User: The target is an ABM domain-containing protein from Nitrososphaerota: MNPDQLQWIVEFSIKRGKQAEFERLAKEISDIVRRSEPGARKYEWFLNKKENRCVVIESYDSSITGISHVNGEAIKRVFPEILKIAKITRFEVCGNPSQELVNQLADVDAIVYQFIGGFSR
The starting minibinder has 73 residues: GLRELRRRLEELQREFRRAVRRRDPEEAARVKQEAREVFYEALRGAPPSERSEYYRAFAEAEAAMRAALEAGR

Co-folded model of the target and the binder:
Amino acid sequence: MNPDQLQWIVEFSIKRGKQAEFERLAKEISDIVRRSEPGARKYEWFLNKKENRCVVIESYDSSITGISHVNGEAIKRVFPEILKIAKITRFEVCGNPSQELVNQLADVDAIVYQFIGGFSR
Amino acid sequence: GLRELRRRLEELQREFRRAVRRRDPEEAARVKQEAREVFYEALRGAPPSERSEYYRAFAEAEAAMRAALEAGR
């Protein structure tokens, strides 16, 4: 495994009646990430329709790439619109993030989980 | 500046691809480390308004090196 690689998990609760708009925004932000962020190894949005909640699973090559994402076009253009109709209920960063990345994620109360073992193919 | 960073990262990407072709993981790791050092040196001199572009330049180079490694397997 690349020791610099990060994975993070974000969970949203979606405002009542806004599920279709949320899904559209999730597809839009994902398309921008796909086109403009080659360092985003994983960027997947999973909806639980009954609970009106969404889990996003993301992976970045390094903290430098993670910082690039946080300050990138996708986040600047679409994320504010998502936050108008949903709240972040979990933000977990797995790996060994740099202090700079931790500082930039403080506003979303990110919790860090250090790598202790495992692999990915 | 940013143009110089991109030029240096392109040179390091070429060195990285050579190391991968030669199946030299120690040299590949050394080149990646040099790329990080070059990035941080450049970032220290970057105007605040340009810092996000420096991060993006490195992220692109890092992704290219990963792709080269995966293609060489």
Where do they meet?

Model: All structures and binding effects here are computed, with nothing measured. The binder's second and third helices cover a helical stretch of the target, where binder F39, Y40, Y55 and F58 gather around target I64. Nearby, binder A59 rests on target T65 and binder A63 on target P38. Binder R36, R66 and E70 form salt bridges with target D4, D61 and R41, respectively.

User: What do the substitutions F58M, E62A and E70I do in helix 3?

Model: They come out far behind in the prediction, with no reliable placement on the target. Alanine cannot make binder E62's hydrogen bonds to target S62 and T65, and isoleucine cannot pair with target R41. Either loss could matter, as could the change beside target I64.

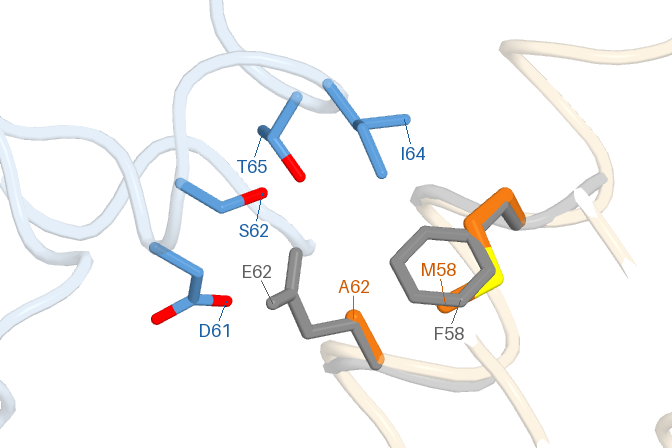
E62A and F58M are overlaid on the earlier pose near target S62, I64 and T65, with old side chains gray, new ones orange and target residues blue. These views use one predicted model apiece and draw its polar contacts as dashes; the discussion ignores those that don't recur across predictions.

User: And R56K, F58M and A67R?

Model: This round ranks higher and becomes the baseline. Flexible, hydrophobic M58 keeps the contact with target I64, while K56 and R67 only brush the target. Binder E60 now meets target P38, and binder E62 loses its close approach to the similarly charged target D61. That relief may help, though no single substitution can be credited.

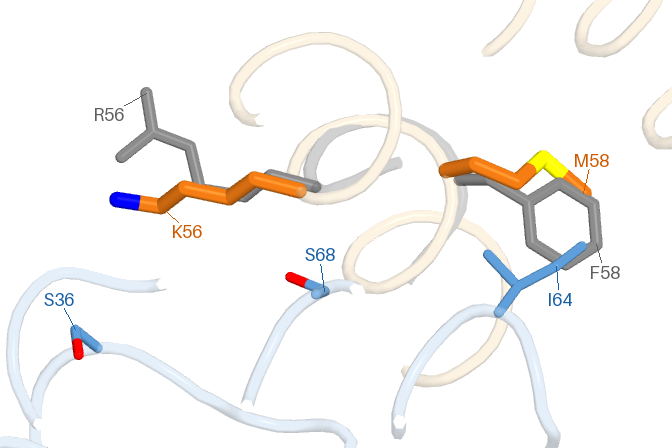
F58M and R56K are shown with target S36, I64 and S68.

User: What about R36E, E62I and R66Q?

Model: The trio comes out ahead in the prediction and is carried forward as the baseline. I62 replaces a hydrogen bond to target S62 with nonpolar contact against that serine and target I64. Q66 gives up the salt bridge to target D61 but lies against it and target N2, ending arginine's proximity to positive target R41. In helix 2, E36 sits unfavorably near target D4, but binder K32 takes over that salt bridge. Better hydrophobic packing plausibly contributes.

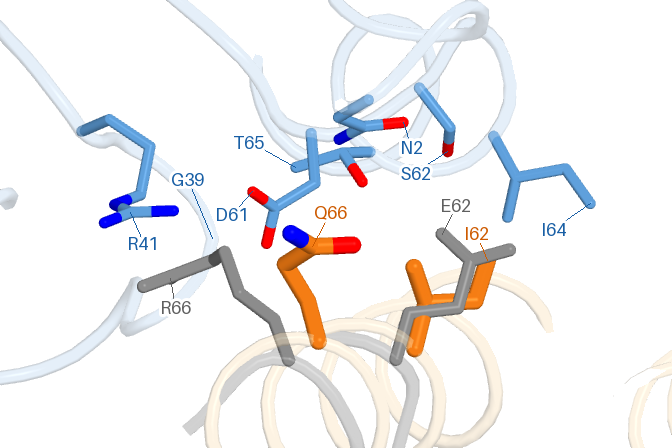
R66Q and E62I appear with target N2, R41, D61, S62 and I64.

User: How do R14E, F16H and Y40E fare?

Model: They are predicted to be harmless, and the baseline stays. Binder positions 14 and 16, in helix 1, have no lasting target contact. E40 loses the tyrosine's contact with target I64, suggesting that this ring is dispensable.

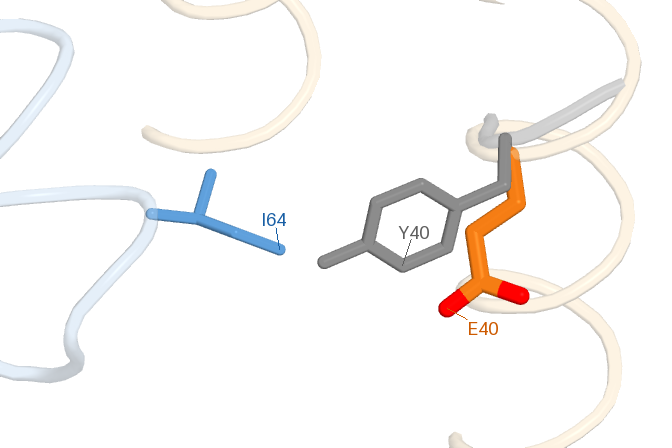
Y40E is shown beside target I64.

User: And F39V, Y40G and S52W?

Model: These rank far lower, without a dependable bound structure. Two rings that touched target I64 disappear, glycine may loosen helix 2, and tryptophan adds bulk where binder S52, in helix 3, grazed target N71.

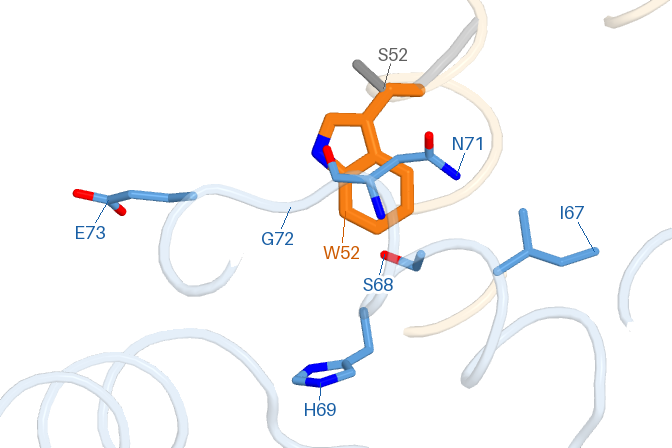
S52W is overlaid on the earlier pose near target S68 and N71.

User: What happens with A63I, E70P and R73K?

Model: They are predicted to be very harmful, leaving the binding position uncertain. Isoleucine may crowd target P38, while proline removes the charge facing target R41 and tends to break helices. The binder's terminal R73 only skimmed target M1.

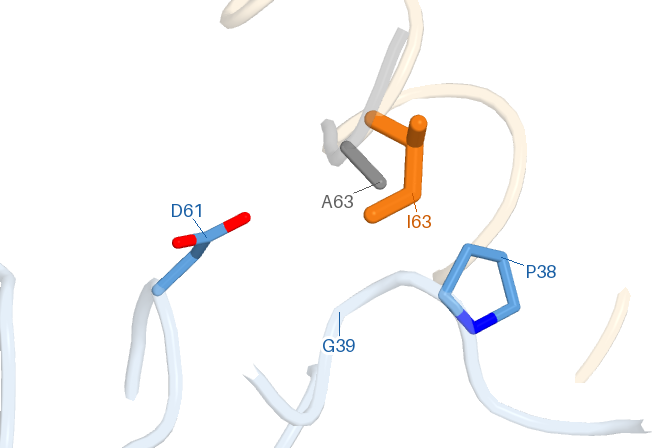
A63I is drawn with target P38, G39 and D61.

User: How about K56L, Q66F and E70G?

Model: That combination falls far behind in the prediction. L56 and F66 keep their predecessors' neighbors, but G70 loses the salt bridge to target R41. That loss is a likely cost, and phenylalanine may also suit polar target N2 and D61 poorly.

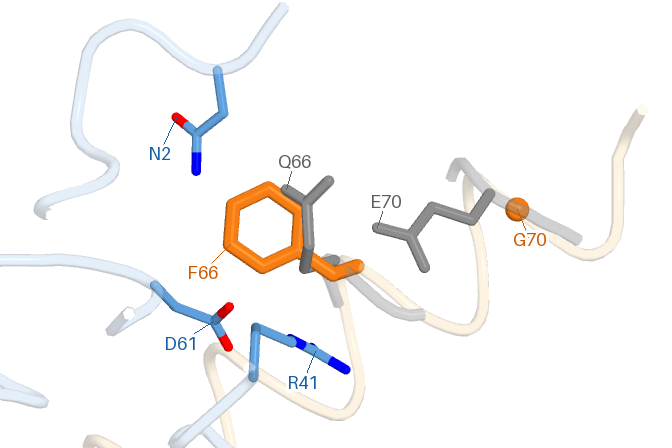
Q66F and E70G appear with target N2, R41 and D61.

User: And L12F, Y40E and Q66R?

Model: The ranking hardly moves, so the baseline stands. F12 makes no stable target contact, and E40 again lets go of target I64. R66 regains its salt bridge to target D61 and hydrogen bond to the target P38 backbone, but approaches target R41, while binder K32 loses target D4. These effects may cancel.

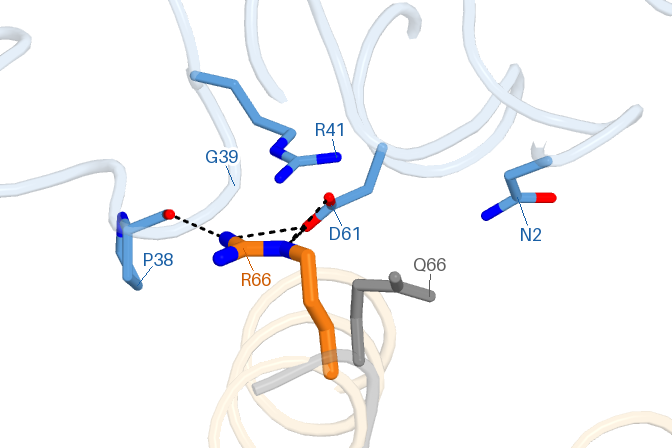
Q66R is shown with target P38, R41 and D61.

User: What do F39W, Q66Y and E70W do?

Model: They rank much lower. W39 still touches target I64, though binder Y40 no longer does. Y66 gains a hydrogen bond to target N2, but W70 abandons target R41, again suggesting that this charge pair matters.

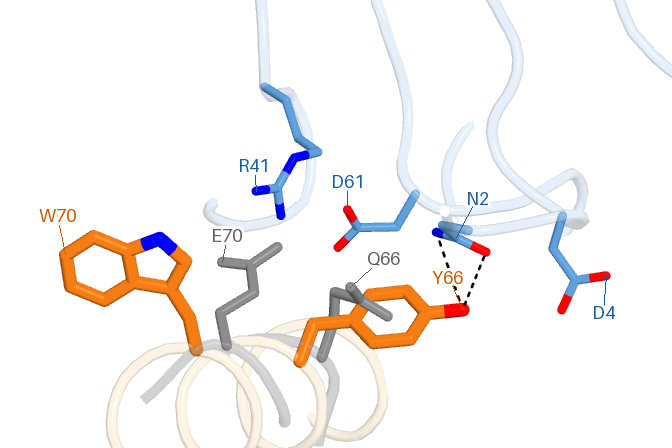
Q66Y and E70W are drawn with target N2, R41 and D61.

User: And K32N, Y40S and A63Y?

Model: The prediction puts them far behind, with no trustworthy complex. Binder K32's salt bridge and Y40's contact were both expendable in round 8, so suspicion falls on fitting a tyrosine at binder position 63, against target P38.

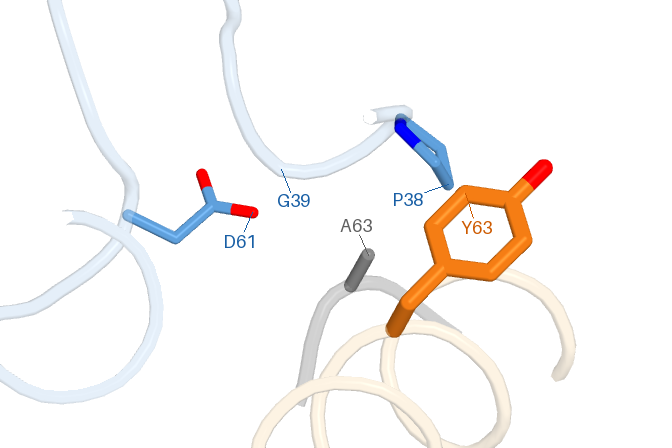
A63Y appears beside target P38, G39 and D61.

User: What about K56R, E60D and Q66R?

Model: They are predicted to be harmless but bring no gain, and are not kept. R56 hydrogen-bonds to the target S36 backbone, while the shorter D60 only just reaches target P38. R66 recovers target D61 as binder K32 loses target D4, repeating the earlier exchange.

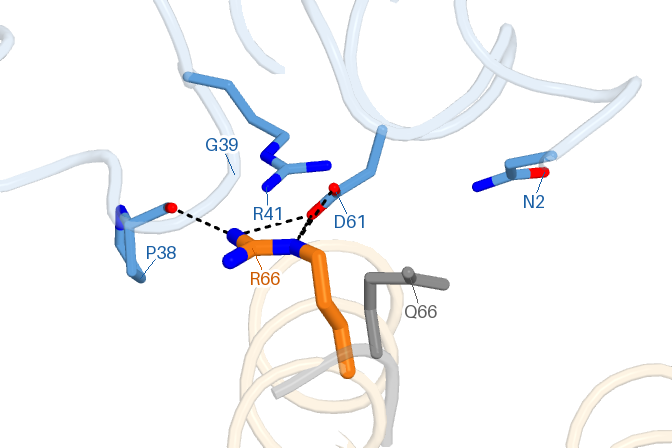
Q66R is pictured with target P38, R41 and D61.

User: How do K56R, I62L and A63N fare?

Model: They rank far lower and cannot be placed reliably. R56 was just tolerated, which points to the other two. Leucine's different branching may fit target I64 poorly, or asparagine may be too large beside target P38.

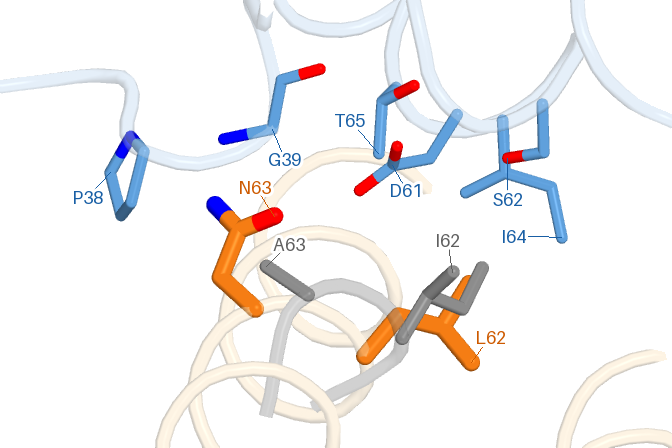
A63N and I62L are shown with target P38, S62 and I64.

User: And P25R, I62E and Q66R?

Model: This set is predicted to be harmful. E62 restores hydrogen bonds to target S62 and T65, and R66 makes its usual contacts. Since R66 was tolerated twice, isoleucine probably suits this spot better than glutamate. However, R25 could affect helix 2 without touching the target.

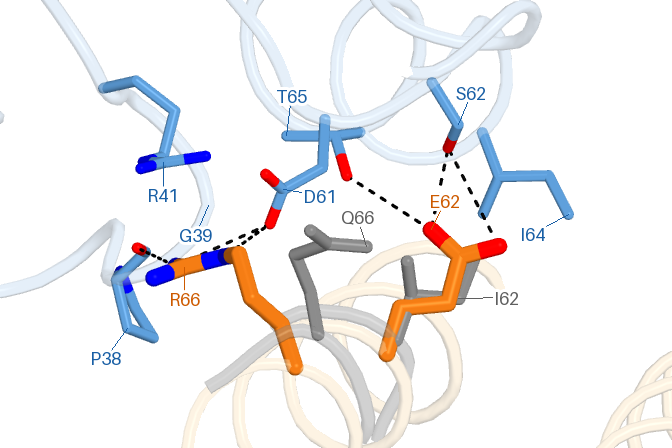
Q66R and I62E appear with target R41, D61, S62 and T65.

User: What about K32H, K56R and I62S?

Model: They come out far behind in the prediction, with no convincing arrangement on the target. R56 and the loss of binder K32's salt bridge were tolerated together before. The likelier problem is small, polar serine at binder position 62, offering little cover for target I64.

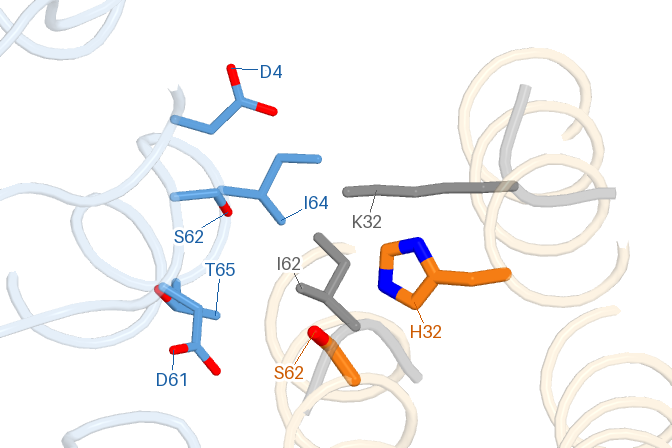
I62S and K32H are drawn with target D4, S62 and I64.

User: And S52N, A59H and I62F?

Model: These rank much lower, and where the binder sits becomes unclear. Histidine replaces an alanine lying against target T65, and phenylalanine adds bulk by target S62 and I64. Crowding is plausible, though N52, near target N71, may contribute.

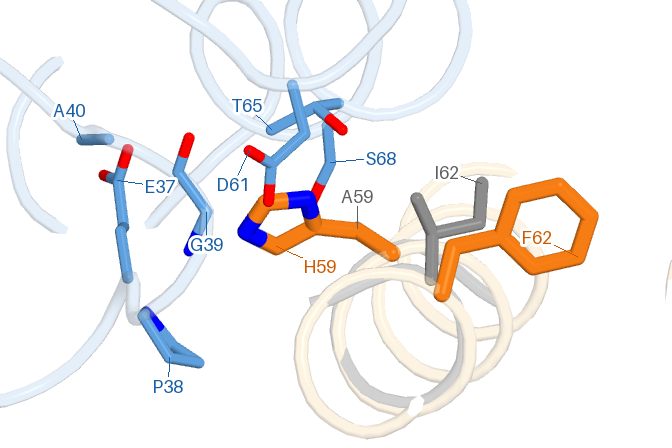
A59H and I62F are overlaid on the earlier pose near target D61, T65 and S68.

User: What do S52R, M58Q and R67M do?

Model: They are predicted to be very harmful, yielding no credible placement. Q58 brings a polar amide to hydrophobic target I64, a plausible mismatch. Binder S52 and R67 made only glancing contacts, which explain little.

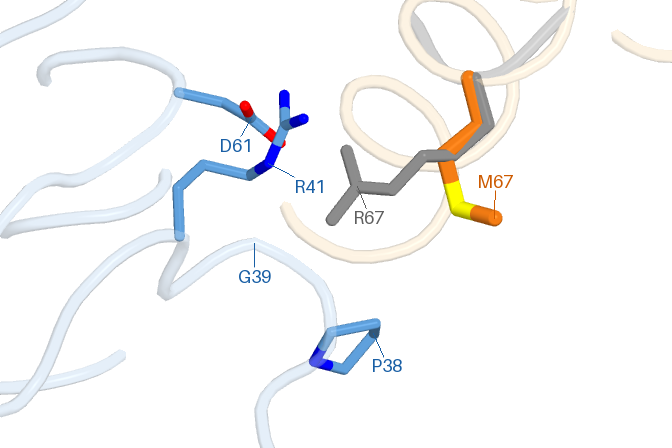
R67M is overlaid on the earlier pose near target P38 and R41.

User: And K56Q, Q66N and E70W?

Model: The variant ranks lower. Q56 remains peripheral and N66 hydrogen-bonds to target D61, but W70 merely grazes target R41. The missing salt bridge is again the likely cost.

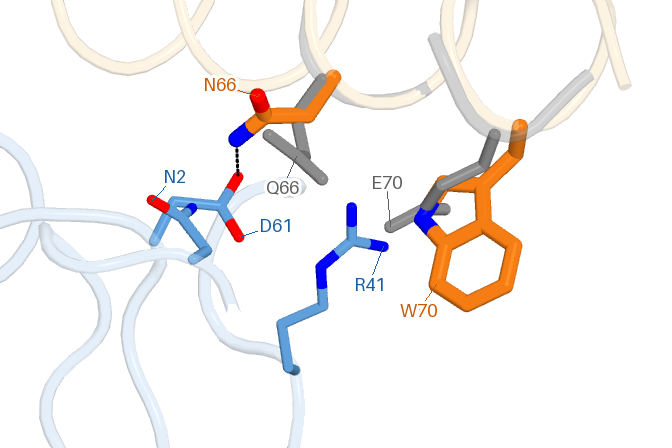
Q66N and E70W are shown with target N2, R41 and D61.

User: Which design is best overall?

Model: The round 3 design ranks far above the start, with a confidently predicted interface. It carries R36E, R56K, F58M, E62I, R66Q and A67R: GLRELRRRLEELQREFRRAVRRRDPEEAARVKQEAEEVFYEALRGAPPSERSEYYKAMAEAIAAMQRALEAGR

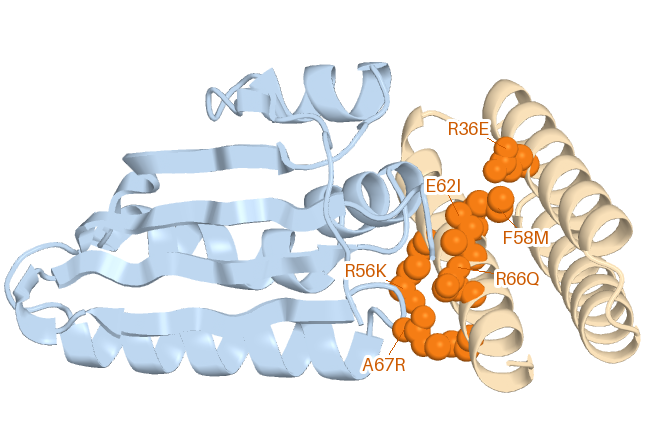
The final complex shows the target in pale blue and the binder in pale orange, with side chains that differ from the start as orange spheres.

User: What does this target want from a binder?

Model: The predictions favor hydrophobic cover for target I64 from binder F39, M58 and I62, with binder Y55 against target I67 and S68. They favor small residues at binder positions 59 and 63, facing target T65 and P38, and glutamate at 70 to pair with target R41. Binder position 66 accepts glutamine or arginine, 56 accepts lysine or arginine, and 40 tolerates glutamate.

Every variant that enlarges binder S52, A59 or A63, replaces E70, or puts aromatics at 66 ranks lower, as does every replacement of I62. Those are the changes to avoid, although each came with other substitutions, so individual effects remain inferred.